Nanobody mutants against a HicB family antitoxin

The target was a type II toxin-antitoxin system HicB family antitoxin from Pseudomonadota, possibly a single domain of it.

Target sequence: MNTMNYHGYTARLAYDERGHIFIGRVLGLRAPITFYAQTVEGLRVQFHAAIDSYLSACLDRGIRPEEPISGRVQLRLAPEMHGAVRVAAQTARKTVNQWVCEVLGQALRG

Starting nanobody, numbered sequentially along the chain: EVQLVESGGGVVQPGGSLRLSCVASRILFRLEVVAWYRQTPGNQRDWLATIFDDGNTMYADSVKGRFTVSRDNAKNTVYLQMNSLRPEDTALYYCRDLFNDYWGQGTLVTVSS

Folding the sequences together gives this model.
């Protein structure tokens, strides 16, 4: 996956060769931040501008900027579900974390 | 897997209008940056328009002023409104999600008298 980084934020990049446009999306924020340009250098400029604008808006509102999503989630499960998840992971020879991540990935794809 | 599904194609007279729709085959898949293309036999797919998450749009010169791309995020649907249609707009029309590189099967638009 092609990415760019700036001030701790990471953006995912894509290129549409037929439309001659680079596009980017900042990862890990609840609000969508996207940007685009016709060159890679232009895309980097737009990425930096989008992040600078986001940080400036947060400052103006007195809001702490969101940290990129860490990937850490705390769940509270019913005891019977927790036990079933542990058994399912063990049967698949995986950690609970690995097993849950795979199930979540499948659910998000389809 | 995830597929995009185009609809709204058909036969229309020159000067007419059609609205195409693009949806994902999976409920949980959210359309992100979507582009429309068209293809005639023996040719490559030509880019027409792109709509970004924030609603900003871009158009190829050949369709600017006649075609409008829009989105309804509540319905997870992207539209291509085609006005003032001409015989040369006859083609198979595709939508594509640019970040995930998913395509539809296409919907046929025929403009003839």
């Amino acid at each position: 996956m092609n990415t760019m980084n700036y001030h701790g934020y990471t953006a995912r990049l894509a290129y549409d060769e037929r439309g001659h446009i680079f596009i980017g999306r900042v990862l890990g924020l609840r609000a969508p931040i996207t940007f685009y340009a016709q060159t890679v250098e232009g895309l980097r400029v737009q990425f930096h501008a989008a992040i600078d604008s986001y940080l400036s808006a947060c400052l103006d509102r007195g809001i702490r900027p969101e940290e990129p999503i860490s990937g850490r989630v705390q769940l509270r499960l019913a005891p019977e579900m927790h036990g079933a998840v542990r058994v399912a992971a063990q049967t698949a020879r995986k950690t609970v974390n690995q097993w849950v991540c795979e199930v979540l990935g499948q659910a998000l794809r389809g | 897997e995830v597929q995009l599904v185009e609809s709204g194609g058909g036969v229309v007279q020159p000067g007419g209008s059609l609205r195409l729709s693009c949806v994902a085959s999976r409920i949980l898949f959210r359309l992100e940056v979507v582009a429309w293309y068209r293809q005639t036999p023996g040719n490559q797919r030509d880019w027409l328009a792109t709509i970004f998450d924030d609603g900003n749009t871009m158009y190829a010169d050949s369709v600017k002023g006649r075609f409008t791309v829009s989105r309804d995020n509540a319905k997870n649907t992207v539209y291509l409104q085609m006005n003032s249609l001409r015989p040369e707009d006859t083609a198979l029309y595709y939508c594509r999600d640019l970040f995930n590189d998913y395509w539809g099967q296409g919907t046929l638009v025929t403009v003839s008298s």

All structures and outcomes described here came from model predictions, and none was measured in an experiment.

The mutant p.Arg96Tyr/p.Phe99Trp was predicted to diminish binding sharply relative to the incumbent, the best design so far and here the starting nanobody. Both positions lay in the binder's CDR3, where Arg96 had formed a salt bridge with target Asp16 and Phe99 had rested against target Ala14, Ile23, Gly24 and Arg25. The mutant could not be placed reliably on the target, so lost charge and added bulk both remained possible causes.

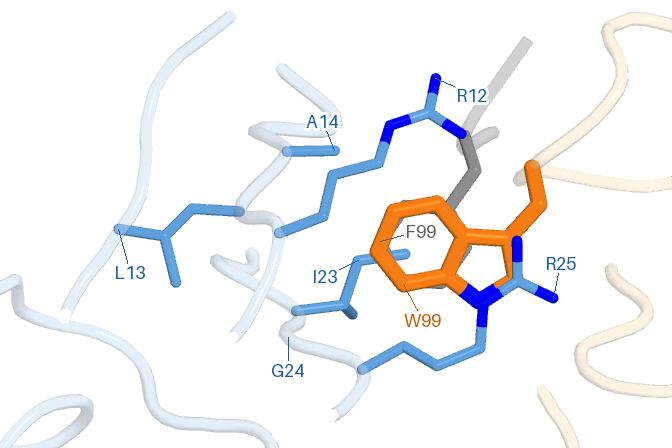
The p.Phe99Trp edit beside target Arg12, Ala14, Ile23 and Arg25, with the old side chain gray, the new one orange and target residues blue. Dashes in these pictures mark polar contacts in a single prediction; some don't hold up in repeat predictions, and the text doesn't count them.

For p.Glu32Asn/p.Phe99Arg, the prediction was greatly diminished binding. Binder Glu32, in CDR1, had been paired with target Arg25. The edits removed that negative charge and put a positive one at position 99, beside the same arginine. Repulsion was a plausible explanation, though no dependable pose emerged to support it.

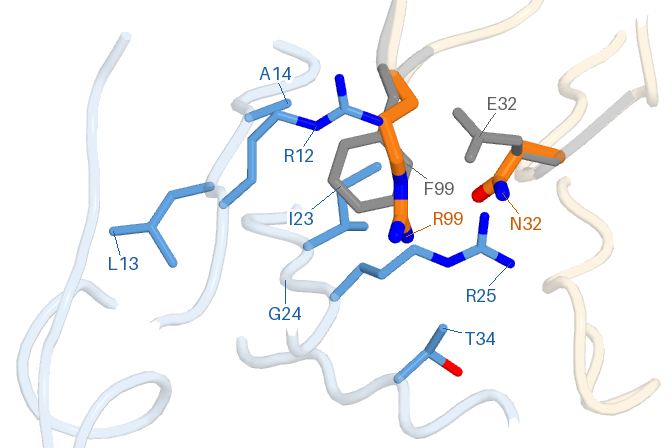
The p.Glu32Asn/p.Phe99Arg edits laid onto the incumbent's pose, near target Arg12, Ile23 and Arg25.

With p.Phe99Tyr/p.Asn100Glu, binding was predicted to diminish. Tyrosine added a hydroxyl to the ring at position 99, while glutamate replaced a CDR3 asparagine that had only grazed target Arg12. An acid might have suited that arginine, but the mutant's placement was too uncertain to show any pairing.

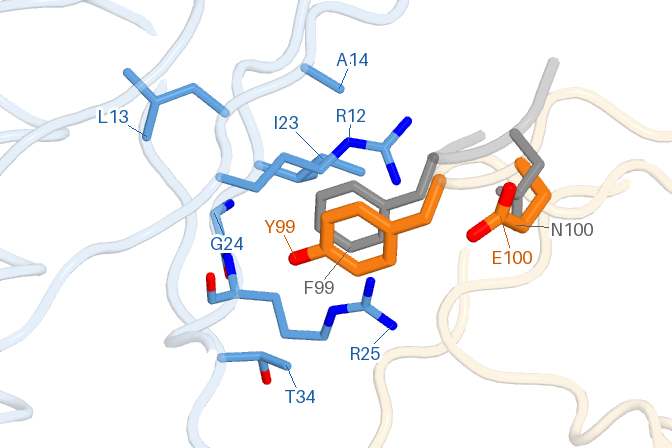
The p.Phe99Tyr/p.Asn100Glu edits with target Arg12, Ala14, Ile23 and Arg25.

The CDR2 mutant p.Asp53Pro/p.Met58Leu was predicted to boost binding and became the incumbent. Binder Asp53 had lain against target Thr34, and proline kept that contact while also reaching target Pro32. Leu58 retained methionine's contact with target Ile21 and added Tyr36. Both new side chains were nonpolar and less flexible, which may have suited these largely nonpolar surfaces, although their contributions could not be separated. Elsewhere, binder Arg96 came close to the like charge of target Arg18.

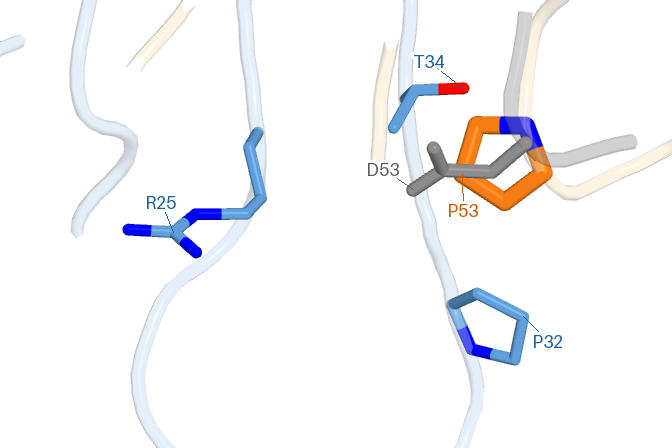
The p.Asp53Pro edit with target Arg25, Pro32 and Thr34.

Predicted binding diminished steeply with p.Phe52Tyr/p.Asp54Val, also in CDR2. Binder Phe52 had sat against target Ile23 and Tyr36, while Asp54 had only brushed target Thr34. The mutant had no trustworthy pose. A hydroxyl may have been awkward on that hydrophobic patch, or valine, which lacks a polar group, may have been a poor neighbor for the threonine.

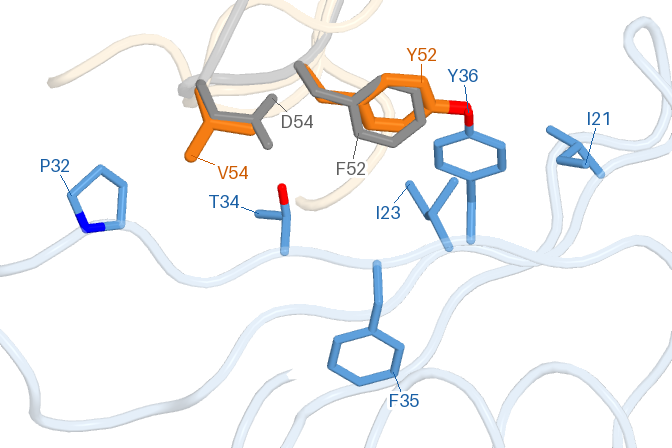
The p.Phe52Tyr/p.Asp54Val edits laid onto the incumbent's pose, near target Ile23, Thr34 and Tyr36.

The pair p.Phe52Val/p.Leu98Met was predicted to diminish binding severely. Valine offered much less surface than the ring that had covered target Ile23 and Tyr36. In CDR3, flexible methionine replaced a leucine that had touched target Asp16 and Ile23. Both edits could have loosened the fit around that isoleucine, but no reliable complex was obtained.

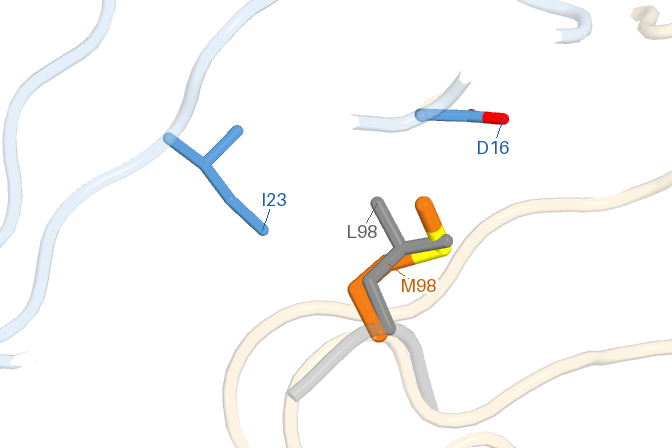
The p.Leu98Met edit laid onto the incumbent's pose, beside target Asp16 and Ile23.

A large drop in binding was predicted for p.Leu98Lys/p.Phe99Tyr. In the incumbent, binder Phe99 lay across target Arg12 to Ala14 and Ile23 to Arg25, with a backbone hydrogen bond to Arg12. The mutant's position was unresolved. Lysine might have paired with target Asp16, but it also brought charge toward Ile23, and the edits may together have made this patch too polar.

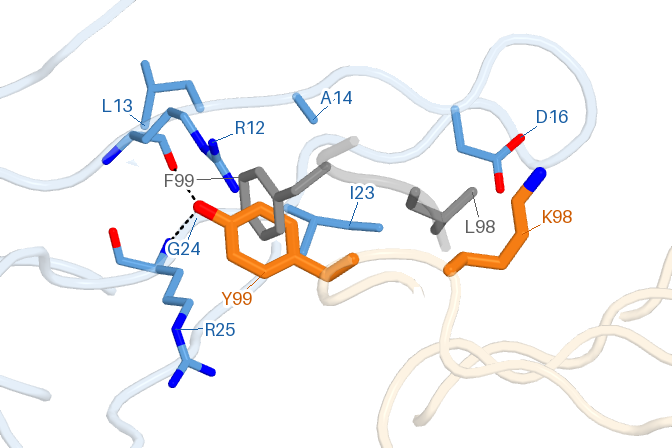
The p.Leu98Lys/p.Phe99Tyr edits with target Arg12, Asp16, Ile23 and Arg25.

The mutant p.Phe29Leu/p.Arg96Leu was expected to diminish binding. Binder position 29, in CDR1, made no lasting contact with the target as either residue. Leu96 made none either, shedding both the salt bridge to target Asp16 and the unfavorable proximity to target Arg18. The lost bridge was the likelier cause, though an indirect effect of Leu29 remained possible.

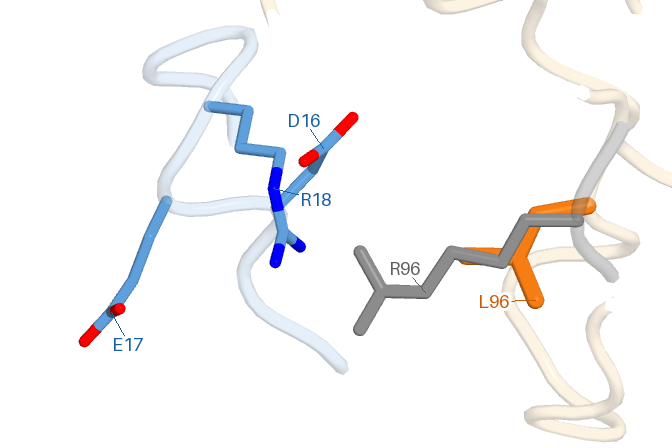
The p.Arg96Leu edit with target Asp16, Glu17 and Arg18.

Combining p.Glu32Val/p.Phe99Lys was predicted to diminish binding greatly. Valine could not keep Glu32's salt bridge to target Arg25, and lysine put a positive charge where Phe99 had touched both target Arg12 and Arg25. The model found no convincing pose. As with Arg99, the charge changes probably worked against this basic part of the target.

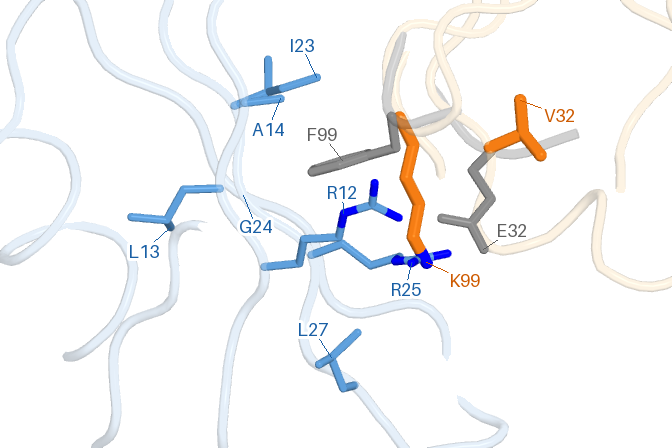
The p.Glu32Val/p.Phe99Lys edits laid onto the incumbent's pose, near target Arg12, Ile23 and Arg25.

A boost in binding was predicted for p.Asp54Glu/p.Leu98Ile, and both edits were carried into the new incumbent. Where binder Asp54 had scarcely reached target Thr34, the longer glutamate lay against it and formed hydrogen bonds to its side chain and backbone. Ile98 kept leucine's contacts with target Asp16 and Ile23. The extra reach of Glu54 offered the more visible explanation, but a better fit from isoleucine's branching could also have contributed.

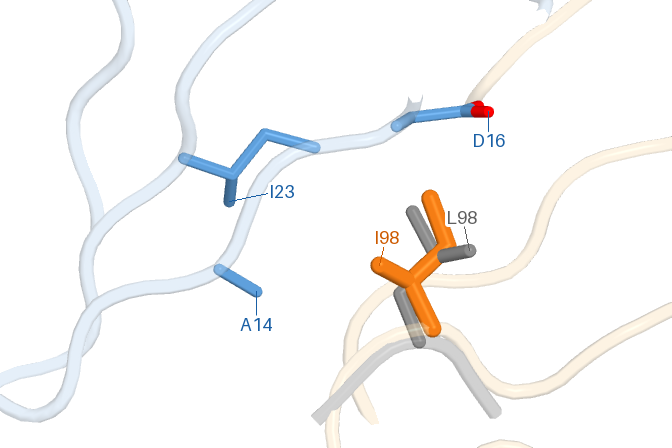
The p.Leu98Ile edit with target Ala14, Asp16 and Ile23.

The mutant p.Arg96Lys/p.Phe99Tyr was predicted to diminish binding substantially. Although still positive, binder Lys96 held no stable target contact, which suggested that the bridge to target Asp16 needed arginine's reach or its broad guanidinium group. Tyr99 kept the backbone hydrogen bond to target Arg12 and still touched Arg12 and Arg25, but lost Leu13, Ala14, Ile23 and Gly24. Either loss could have mattered.

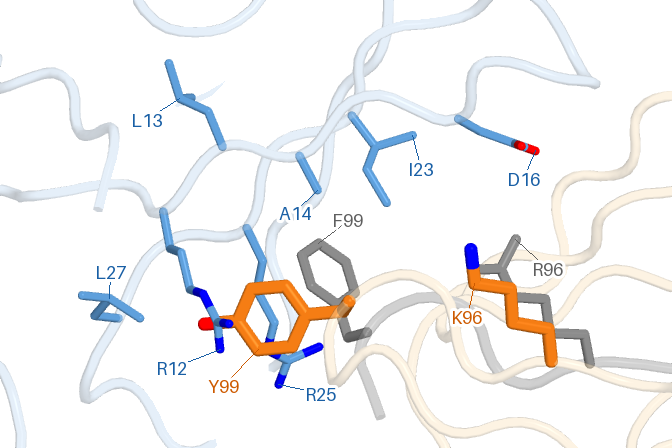
The p.Arg96Lys/p.Phe99Tyr edits with target Arg12, Asp16, Ile23 and Arg25.

Binding was predicted to diminish with p.Phe99Tyr/p.Asn100Trp. Binder Trp100 settled against target Arg12, which asparagine had hardly touched. Tyr99 again kept its backbone hydrogen bond and its contact with target Arg12 and Arg25 while leaving the nonpolar residues nearby. Tyrosine seemed to give up phenylalanine's fit without adding a new interaction, and the tryptophan evidently did not make up for it.

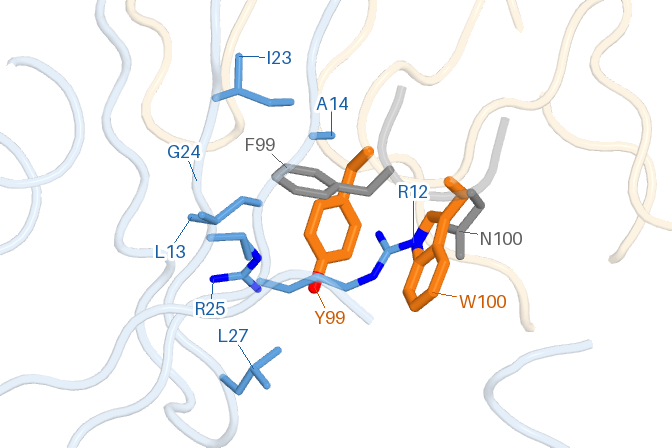
The p.Phe99Tyr/p.Asn100Trp edits with target Arg12, Ala14, Ile23 and Arg25.

For p.Glu32Asp/p.Ile98Arg, the model predicted diminished binding. Binder Asp32 preserved the salt bridge to target Arg25. Arg98 kept isoleucine's contacts with target Asp16 and Ile23, and added a salt bridge to Asp16 and a hydrogen bond to the backbone of target Tyr15. However, binder Arg96 lost its own bridge to Asp16. The arginines apparently competed for one carboxylate, so the new bridge merely replaced an existing one.

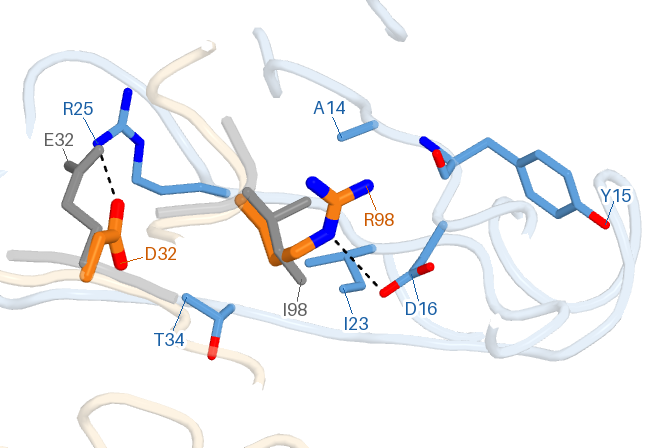
The p.Glu32Asp/p.Ile98Arg edits with target Tyr15, Asp16, Ile23 and Arg25.

The edits p.Glu32Met/p.Phe99Asp were predicted to diminish binding heavily. Methionine removed the acid that had paired with target Arg25, while aspartate replaced the broad Phe99 ring with a short acidic side chain. That charge suited target Arg12 and Arg25 in principle, but aspartate may have been too short to use it. With the pose uncertain, neither edit could be singled out.

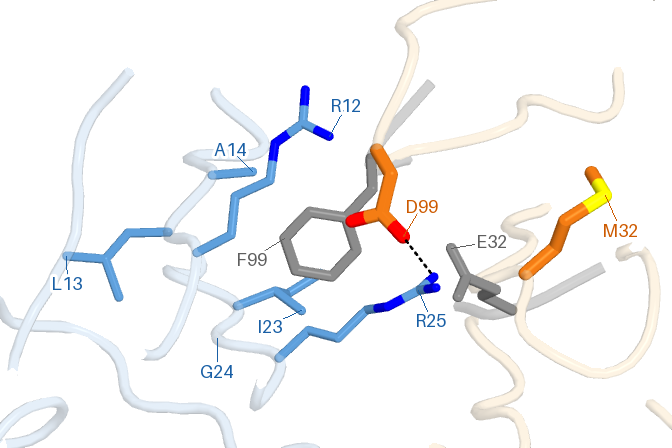
The p.Glu32Met/p.Phe99Asp edits with target Arg12, Ile23 and Arg25.

Strongly diminished binding was the prediction for p.Arg96Phe/p.Asn100Leu. Neither new binder residue stayed in contact with the target, so the salt bridge to target Asp16 and the faint contact with target Arg12 both disappeared. These charged residues probably had little to offer purely hydrophobic side chains.

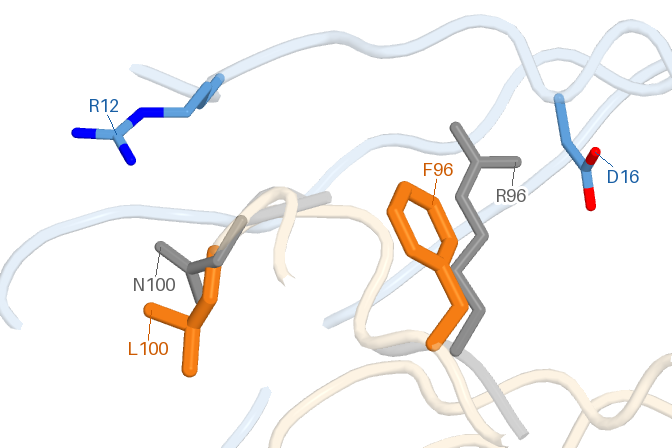
The p.Arg96Phe/p.Asn100Leu edits with target Arg12 and Asp16.

With p.Phe52Lys/p.Ile98Lys, predicted binding diminished by a wide margin. Both original binder residues had leaned on target Ile23, with Phe52 also touching Tyr36 and Ile98 touching Asp16. The mutant could not be positioned with confidence. Burying charged amines beside an isoleucine would be costly, which may explain the result.

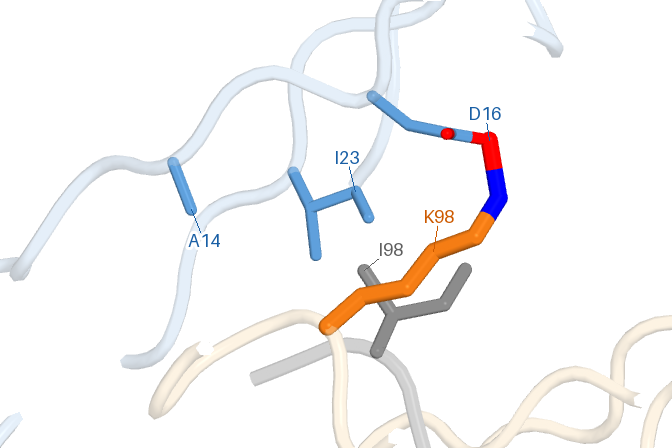
The p.Ile98Lys edit with target Ala14, Asp16 and Ile23.

The CDR1 mutant p.Leu28Phe/p.Glu32Tyr was predicted to leave binding about unchanged and was not carried forward. Binder Leu28 had skimmed target Ala107 and Leu108, and Glu32 had bridged to target Arg25, but neither aromatic replacement made a persistent contact. Binder Arg96 also lost its bridge to target Asp16. Meanwhile, binder Arg30 gained a hydrogen bond to the backbone of target Arg30, and binder Leu31 met target Pro32. These gains may have offset the losses, suggesting that neither salt bridge was indispensable.

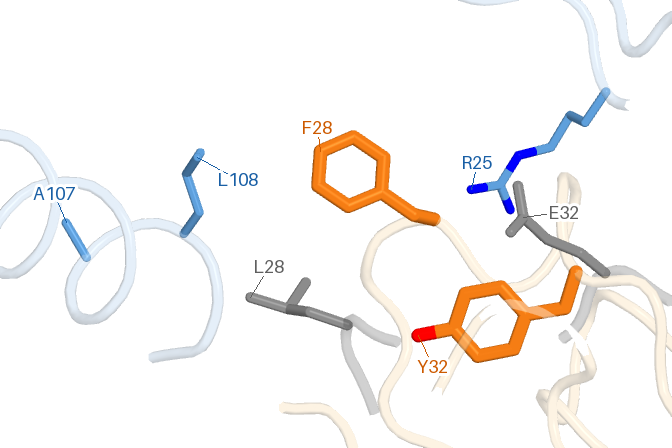
The p.Leu28Phe/p.Glu32Tyr edits with target Arg25, Ala107 and Leu108.

The mutant p.Leu28Gly/p.Phe99Glu was predicted to boost binding and replaced the incumbent. Binder Gly28 gave up only a marginal contact with target Ala107 and Leu108. Glu99 lost phenylalanine's nonpolar contacts, much as tyrosine had, and kept the backbone hydrogen bond to target Arg12 and contact with Arg12 and Arg25. Unlike tyrosine, it formed a salt bridge with Arg25, and binder Asn100 gained a hydrogen bond to Arg12. Matching the target's charge probably repaid the lost ring. Glutamate reached farther than aspartate could, though Asp99 had also been tested without Glu32. Added loop flexibility from Gly28 may have helped too.

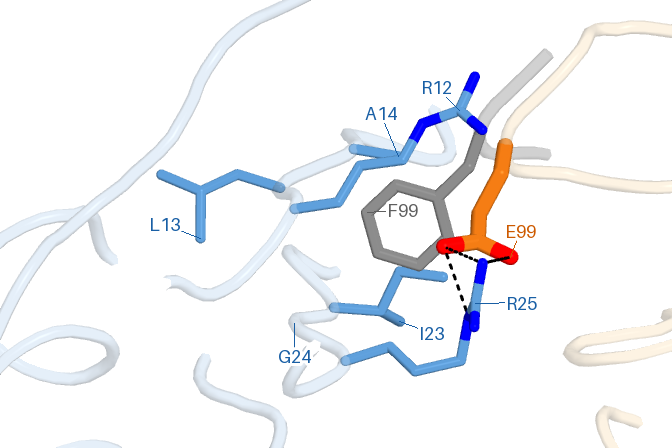
The p.Phe99Glu edit with target Arg12, Ala14, Ile23 and Arg25.

That mutant was the best design overall, with a confidently modelled interface and a large predicted boost in binding over the start. It carried p.Leu28Gly/p.Asp53Pro/p.Asp54Glu/p.Met58Leu/p.Leu98Ile/p.Phe99Glu.

Final sequence: EVQLVESGGGVVQPGGSLRLSCVASRIGFRLEVVAWYRQTPGNQRDWLATIFPEGNTLYADSVKGRFTVSRDNAKNTVYLQMNSLRPEDTALYYCRDIENDYWGQGTLVTVSS

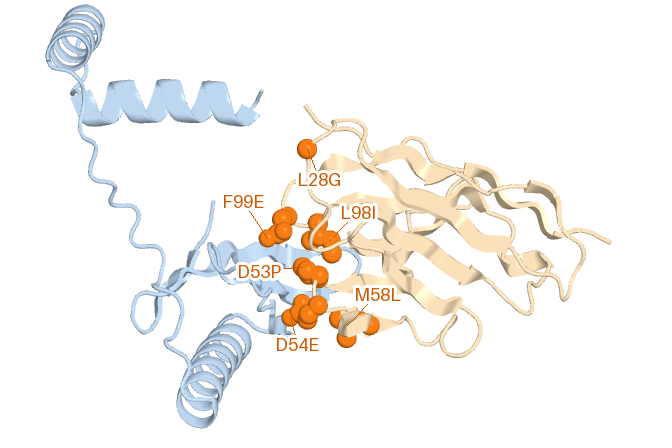
The whole final complex, with the target pale blue, the binder pale orange and side chains differing from the start as orange spheres.

The predictions favored a binder that covered the target's strands with nonpolar side chains and matched the charges around them. Binder Val33, Phe52 and Ile98 gathered on target Ile23, Phe52 and Leu58 met Tyr36, and Pro53 lay against Pro32 and Thr34. A long acid suited binder position 54, where it hydrogen-bonded to target Thr34, and position 99, where it paired with target Arg25. Binder Glu32 still touched that arginine, though without its earlier bridge, and Asn100 hydrogen-bonded to target Arg12. Arginine was favored at binder position 96, finally bridging target Asp16 and Glu17. The framework also took part, with binder Tyr37 hydrogen-bonding to target Asp16, and Tyr37, Arg45 and Trp47 meeting the target loop at Arg18.

The predictions argued against replacing binder Phe52 or Arg96, placing a positive charge at position 98 or 99, and enlarging the ring at 99. Because every edit was tested with a partner, these preferences were inferences from pairs, firmest where different mutants agreed.